The target is the Vibrio phosphorelay protein LuxU.

Target sequence: MIKYRIDEALFQKSTGAEFTSNKGIHFRRLAVSGLKALHADVIEQSYSNKTLAHRLKGIVSACGLNDVASVCQKLELYDGVLNEKRTRKIISDMALNSICSLSI

Starting minibinder sequence: MTPLEIALIKLKKLKEEVLEDIKKERERYIREVRRKGEGDVPRQIRELREFSKRVYELMAEIFDYLISAYEEAIRKS

Predicted complex (target, then binder):
């Protein structure tokens, strides 16, 4: 797993809290919890890649993970054109690395 | 070889597979358009090639970002 770059100014704008503050850490724990649930859904193949990309985008957009959100938007837009199994691997990788990026 | 280096190799292989899948799907759709022979076939094929090119370039850009993130992590490790 790797850590992505985080836009801490956007994190603060979105959450009302600085990234490293106690309140910011609380939001990061909530986001990590949501990402772990999402990653479980990716592995279980419970939802379409469009739905999973949309959900991943929603969580990471609030957290200053701008590039991940941009990728998710593109994957959501081109759903049905891309190979489903290979796209699921991309979503899984981004979810795990987003967890790593937000973990305390 | 480190776990990050192994992950980078796997990611580069996935890039190649995705880009190849896009080209294979393009050729499949072109064969289907030709088989049906309905409407303006040359125009439909040009539009398929343009769309496929846009998807290919988008996915290459996505993978270049993902690969760059791993290369940075390896450089810092």
């Amino acid at each position: 797993m790797i850590k992505y770059r985080i836009d801490e100014a956007l994190f603060q704008k979105s959450t009302g809290a600085e990234f490293t503050s106690n309140k910011g850490i609380h939001f990061r724990r909530l986001a990590v919890s949501g990402l772990k649930a999402l990653h479980a859904d990716v592995i279980e193949q419970s939802y379409s890649n469009k739905t999973l990309a949309h959900r991943l985008k929603g969580i990471v957009s609030a957290c200053g993970l701008n590039d991940v959100a941009s990728v998710c938007q593109k994957l959501e837009l081109y759903d049905g054109v891309l190979n489903e199994k290979r796209t699921r691997k991309i979503i899984s990788d981004m979810a795990l690395n987003s967890i790593c990026s937000l973990s305390i | 070889m480190t776990p990050l280096e192994i992950a980078l190799i796997k990611l580069k292989k996935l890039k190649e597979e995705v880009l190849e899948d896009i080209k294979k799907e393009r050729e499949r759709y072109i064969r289907e358009v030709r088989r049906k022979g309905e409407g303006d076939v040359p125009r439909q094929i040009r539009e398929l090639r343009e769309f496929s090119k846009r998807v290919y370039e988008l996915m290459a850009e996505i993978f270049d970002y993902l690969i760059s993130a791993y290369e940075e992590a390896i450089r810092k490790s």

All structures here are predicted, and every effect on binding is computed from those models rather than measured.

Problem: The starting design is our baseline. What happens with F63M, which puts a flexible chain in place of an aromatic ring on the binder's second helix?

Solution: The variant ranks far lower. Binder F63 rests against target I90, and with methionine there the complex cannot be modelled reliably. The rigid ring probably supplies a shape that another hydrophobic side chain does not automatically reproduce.

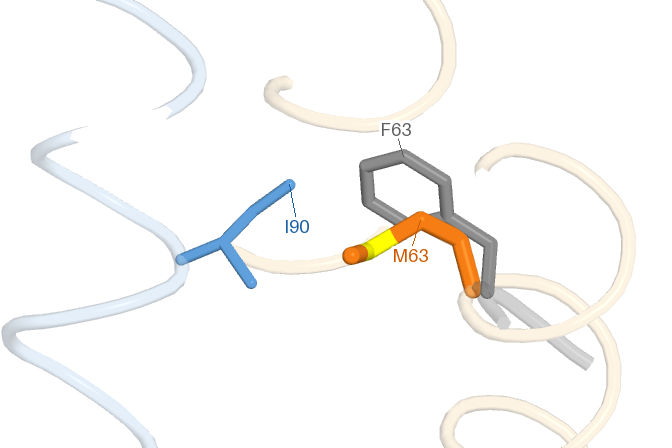
F63M overlaid on the earlier pose near target I90, with the old side chain gray, the new one orange and target residues blue. Each close-up shows one of several predicted models, with close polar atoms joined by dashes; the description keeps to bonds found in a majority of the models.

Problem: How does the larger, aromatic replacement L66Y fare, one turn along the same helix?

Solution: It is expected to reduce affinity sharply. Binder L66 makes a nonpolar contact with target M94, whereas the tyrosine variant finds no dependable placement. The added bulk or the hydroxyl may be hard to accommodate here.

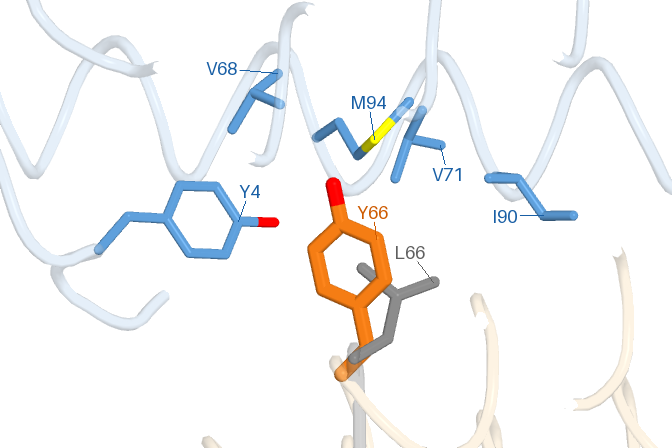
L66Y overlaid on the earlier pose, with target Y4, V68, V71, I90 and M94.

Problem: What if F63G removes the side chain at binder position 63 altogether?

Solution: The design falls far below the baseline, and its binding mode becomes uncertain. Glycine has nothing to replace the ring's contact with target I90, and it tends to destabilize helices. Together with F63M, this suggests that the ring itself matters.

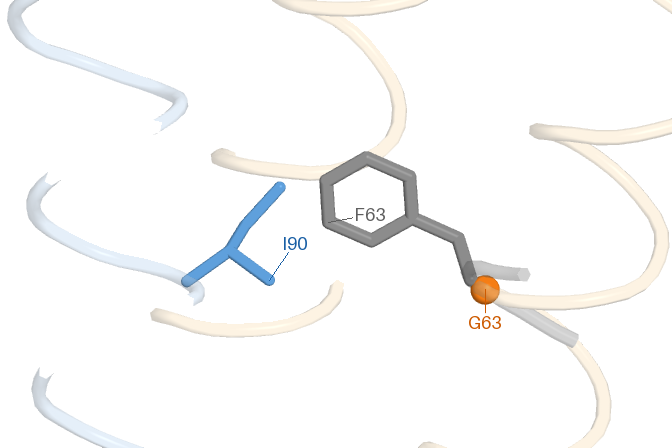
F63G beside target I90.

Problem: This round pairs I62Y with Y70V on the second helix. What comes of adding one ring and removing another?

Solution: Predicted affinity drops steeply. In the baseline, binder I62 lies against target V71 and K74, while binder Y70 contacts target I2 and D93 and hydrogen bonds to D93 and N97. Valine cannot make those side-chain bonds, and tyrosine may crowd position 62. The variant yields no trustworthy complex, and we cannot blame either replacement alone.

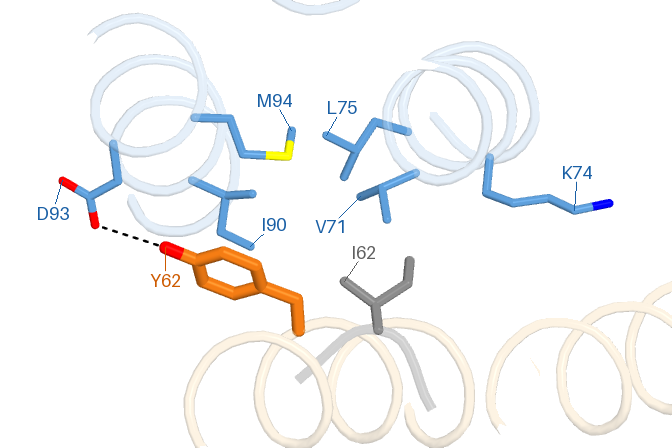
I62Y among target V71, K74, L75, I90, D93 and M94.

Problem: A69V adds two methyl groups to the second helix. Which way does the ranking move?

Solution: Down, by a wide margin. Binder A69 sits against target Y4, and the valine variant has no convincing docked arrangement. A plausible reading is that the helix passes too close to that ring to admit a branched side chain.

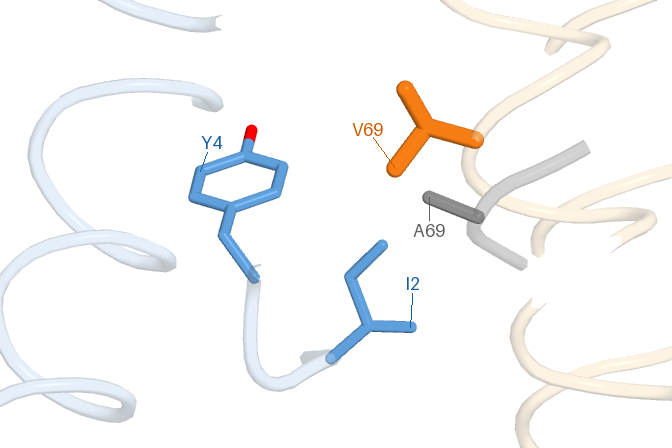
A69V near target I2 and Y4.

Problem: Near the binder's C-terminus, A73M lengthens a nonpolar side chain. What follows?

Solution: This design ranks much lower. Binder A73 touches target I2, but with methionine the prediction cannot place the binder with any certainty. Space may be limited here too.

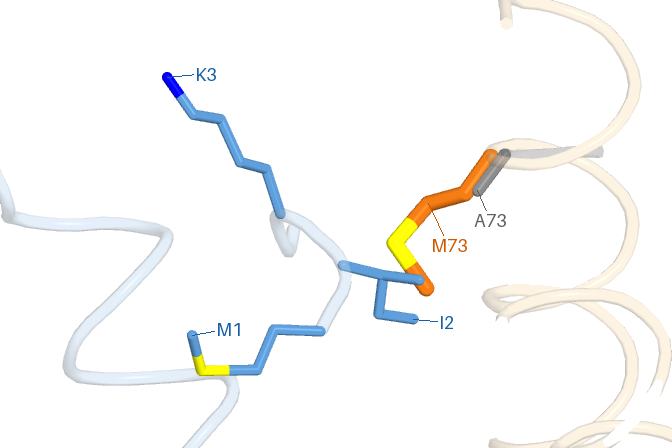
A73M overlaid on the earlier pose, with target M1, I2 and K3.

Problem: Y65F takes a hydroxyl off a ring on the second helix. What is the effect?

Solution: The replacement is expected to enhance affinity greatly, and it enters the baseline. Binder Y65 leans only on target D67, while F65 also reaches target Y4 and V71. Without a polar tip that needs water or a bonding partner, the ring can probably settle further into this largely hydrophobic patch.

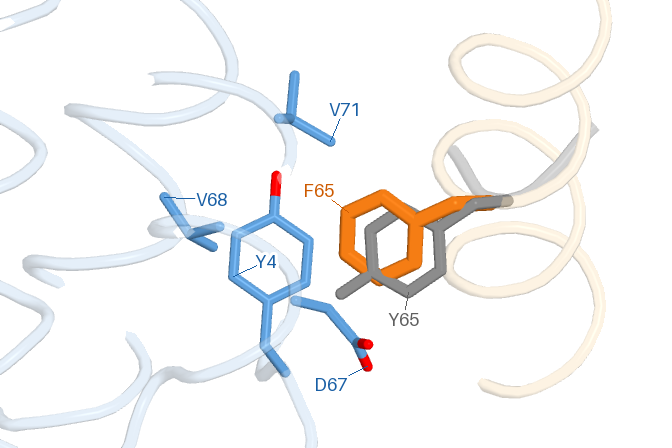
Y65F with target Y4, D67, V68 and V71.

Problem: Turning to the binder's first helix, what does L14G do?

Solution: It ranks far lower than the new baseline. Binder L14 lies along target R86 and K89, whose long side chains offer nonpolar surface, and glycine only grazes R86. Binder E17 and D21 also lose their close fit against R86, and binder F51 leaves target Y78. New contacts, from binder E61 to target K74 and binder L66 to target I90, do not compensate. Leucine seems to help seat this stretch of helix.

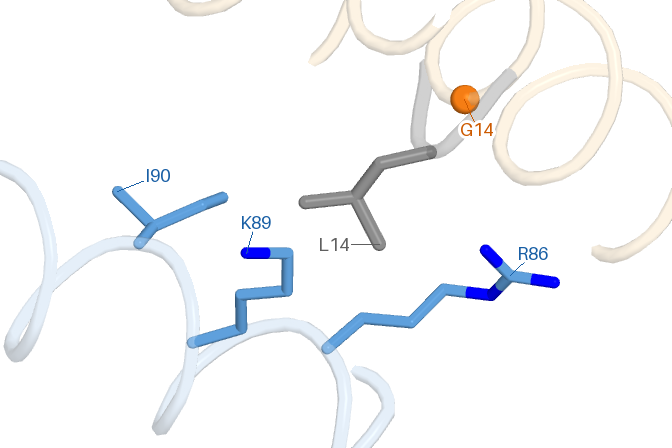
L14G with target R86, K89 and I90.

Problem: Further along the first helix, Y29R exchanges a ring for a long, positively charged chain. How does it compare?

Solution: It ranks higher and is carried forward with Y65F. Binder Y29 has no consistent contact with the target, and R29 only brushes target V81. Arginine may suit this edge of the interface, but so faint a contact does not explain the gain.

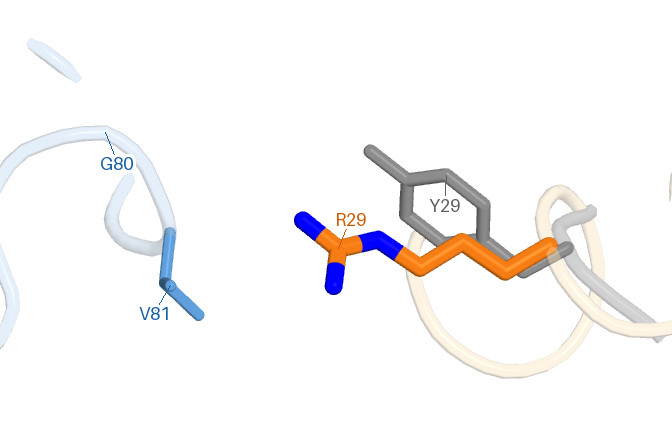
Y29R near target G80 and V81.

Problem: What happens when L4F, near the binder's N-terminus, comes together with F65R?

Solution: The pair is expected to reduce affinity greatly. Binder R65 gives up the ring's hold on target Y4, D67 and V71, while binder position 4 goes from skimming target M1 and I2 to skimming K3 and R5. The binder shifts, bringing its A7 and K10 onto target I2 and pulling its L14 off target R86 and K89. Losing the ring is a likely cause, although L4F is not tested separately.

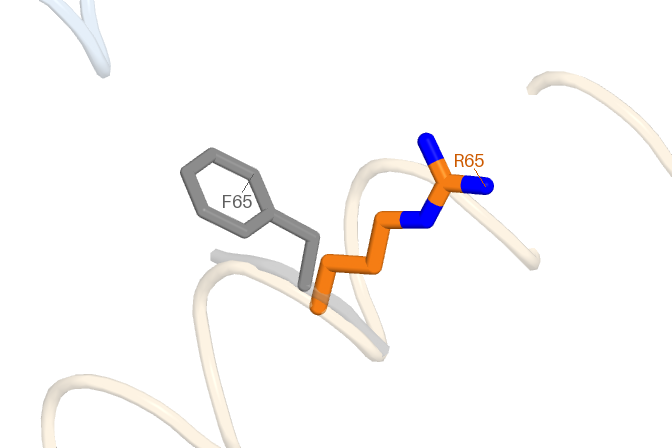
F65R with the old binder overlaid on the new pose, and no target residue near enough to draw.

Problem: D21A trades an acidic residue on the first helix for helix-friendly alanine. Where does it rank?

Solution: Far lower. Binder D21 forms a salt bridge with target R86, which alanine scarcely reaches. Binder E17 loses its own bridge to R86 as well, and binder L14 parts from target K89. A new bridge from binder E61 to target K74 does not offset this, which suggests that the residues around R86 work as a unit.

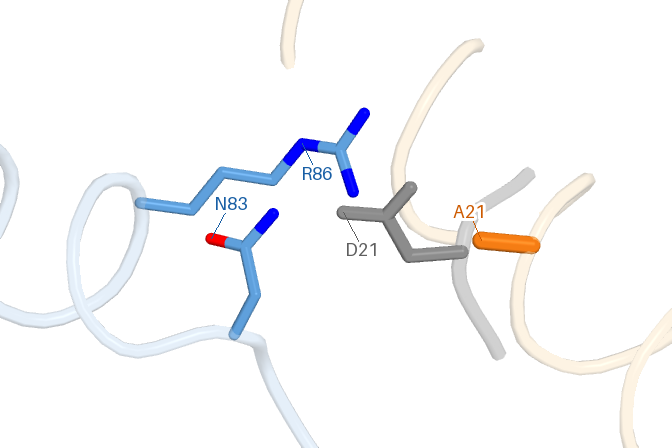
D21A with target N83 and R86.

Problem: F65H gives binder position 65 a smaller, more polar ring. What do you expect?

Solution: The computed result is a large loss of affinity. Where F65 nestles among target Y4, D67 and V71, histidine leaves the complex without a reliable model. Being aromatic is apparently not enough, as this patch seems to favor a nonpolar ring.

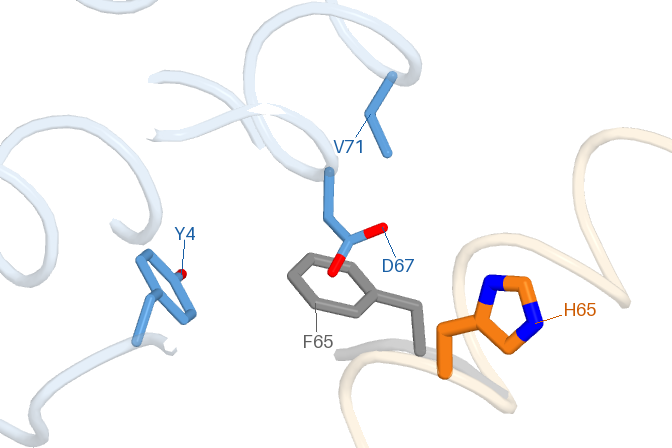
F65H overlaid on the earlier pose, with target Y4, D67 and V71.

Problem: What does removing a positive charge from the first helix with R26M do?

Solution: The ranking hardly moves, so the baseline keeps R26. That arginine has no lasting target contact, and methionine merely grazes target V81. Binder R29 gains a hydrogen bond to the backbone of target G80 while binder V55 loses touch with V81, changes that may cancel.

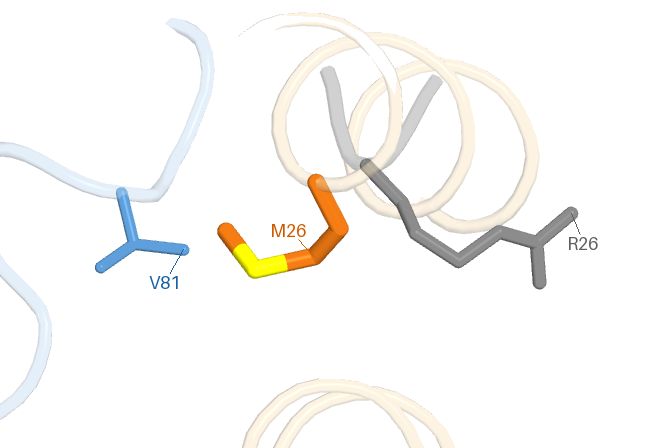
R26M near target V81.

Problem: This round alters both helices, with V18R on the first and R54V on the second. What results?

Solution: A much lower rank. In the baseline, binder V18 rests on target R86 and binder R54 hydrogen bonds to target Y78. The variant docks differently, with R18 lacking a stable partner and V54 meeting target I90. Repulsion between R18 and target R86 could contribute, as could the lost hydrogen bond, but the two cannot be separated.

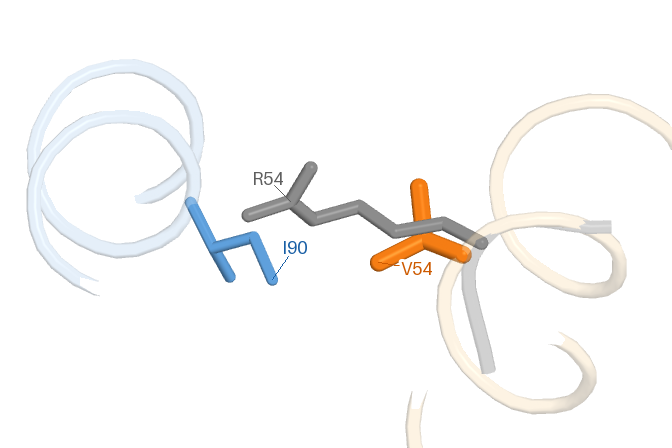
R54V near target I90, with the old binder overlaid on the new pose.

Problem: In the middle of the second helix, L58D introduces a negative charge and I62V trims a side chain. How do they fare together?

Solution: They are expected to enhance affinity, and both join the baseline. Binder D58 keeps leucine's contacts with target K74 and Y78 and adds a hydrogen bond to Y78, while binder V62 still meets target V71 and K74. Binder E61 gains a salt bridge to K74, and binder F65 now reaches target V68. An acid plausibly suits a site lined by lysine and tyrosine, but the credit belongs to the pair.

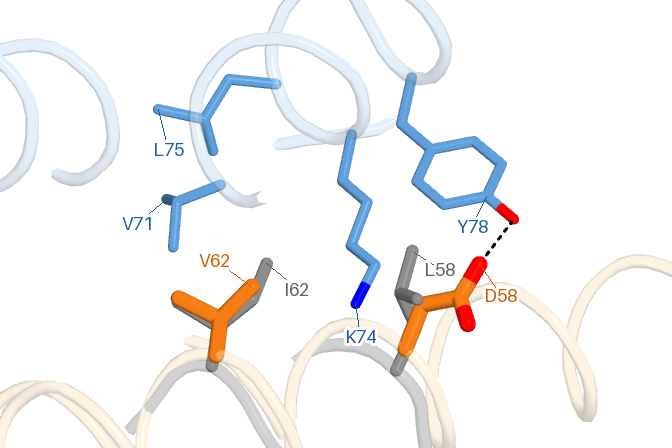
L58D and I62V with target V71, K74, L75 and Y78.

Problem: E25M turns an acidic residue on the first helix into a hydrophobic one. What changes?

Solution: Predicted affinity stays about level, and the replacement is not kept. Binder E25 skims target G80 and V81, whereas M25 settles against V81. A closer contact at the rim evidently need not improve the whole interface.

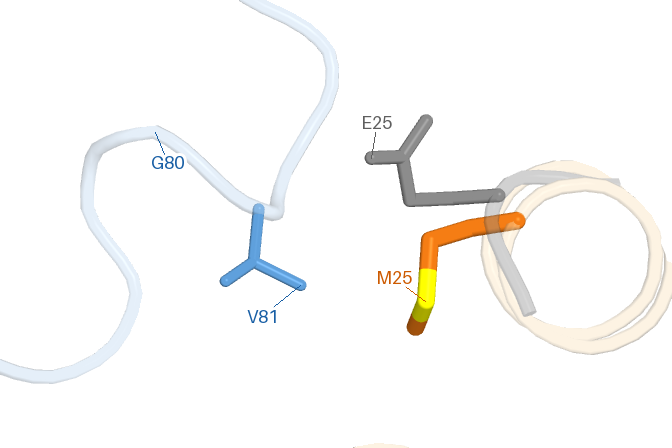
E25M beside target G80 and V81.

Problem: How does K53R, a swap of one basic residue for another on the second helix, affect the design?

Solution: It ranks about the same, leaving the baseline as it is. Neither side chain engages the target consistently and the charge is preserved, so the interface probably has little to respond to.

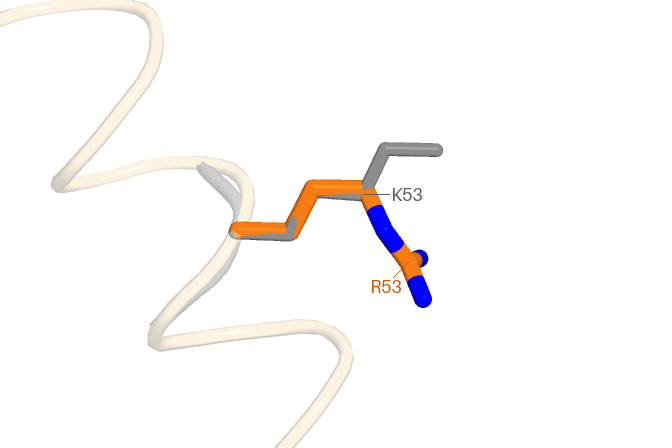
K53R, with no target residue close enough to show.

Problem: Suppose V62K puts a lysine on the second helix while F65Y restores the hydroxyl. Where does the pair land?

Solution: Roughly level with the baseline, and neither is adopted. Binder Y65 retreats to target D67 alone, losing Y4, V68 and V71. Binder K62 keeps the contacts with target V71 and K74 and adds a hydrogen bond to target S70. Among other adjustments, binder D58 takes over from E61 in bridging to K74, and binder L66 reaches V71. Given the earlier advantage of F65, lysine may be offsetting a cost of tyrosine, though V62K is not tested alone.

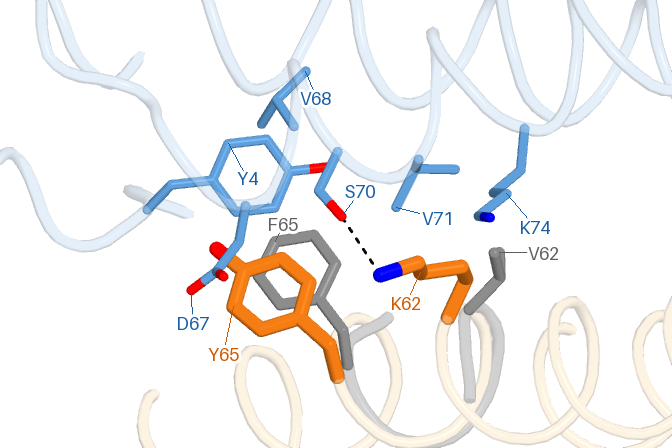
F65Y and V62K with target Y4, D67, V68, S70, V71 and K74.

Problem: What happens if Y70R places a positive charge toward the end of the second helix?

Solution: Expected affinity is essentially unchanged, and Y70 stays. Binder R70 preserves the contact with target I2 and exchanges tyrosine's hydrogen bonds to target D93 and N97 for a salt bridge to D93. Both side chains combine a nonpolar stretch with a polar tip, which may be why either serves.

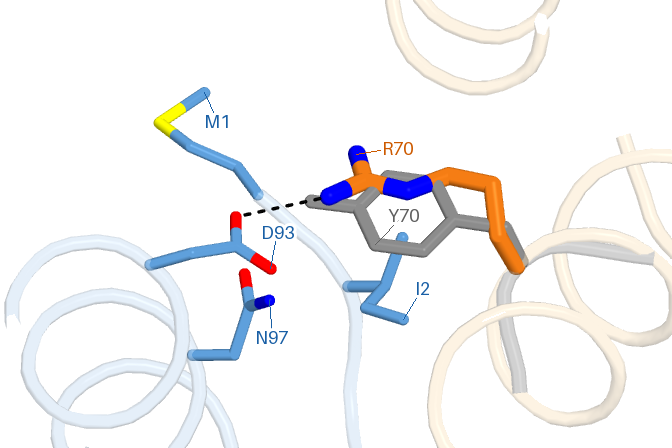
Y70R with target M1, I2, D93 and N97.

The best design of the series carries Y29R, L58D, I62V and Y65F. It ranks far higher than the start, and its interface is predicted with confidence.

Final sequence: MTPLEIALIKLKKLKEEVLEDIKKERERRIREVRRKGEGDVPRQIRELREFSKRVYEDMAEVFDFLISAYEEAIRKS

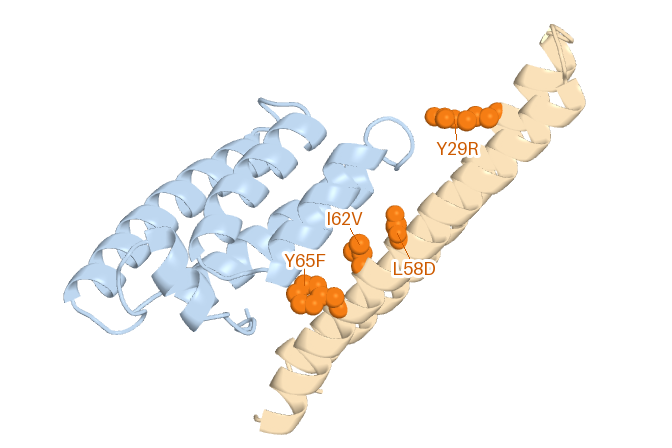
The final complex, with the target pale blue, the binder pale orange and the side chains that differ from the start as orange spheres.

What, then, does LuxU want from a binder? The predictions favor a closely fitted hydrophobic face on the second helix. Binder F65 covers target Y4, D67, V68 and V71, binder F63 meets target I90, and binder L66 meets target M94. Alanine is favored at binder positions 69 and 73, opposite target Y4 and I2. Binder F51, V55 and M59 extend this face over target L75, Y78, V81 and L82, although no round varies them.

Polar groups are favored where they have partners. On the first helix, acidic E17 and D21 pair with target R86, supported by nonpolar L14 and V18, and binder R29 hydrogen bonds to the backbone of target G80 in the final model. On the second, D58 together with V62 suits the surface around target K74 and Y78, and position 70 accepts tyrosine or arginine to reach target D93.

The predictions disfavor removing the ring at binder position 63, placing histidine or probably arginine at 65, enlarging 66, 69 or 73, and stripping away the side chains that surround target R86.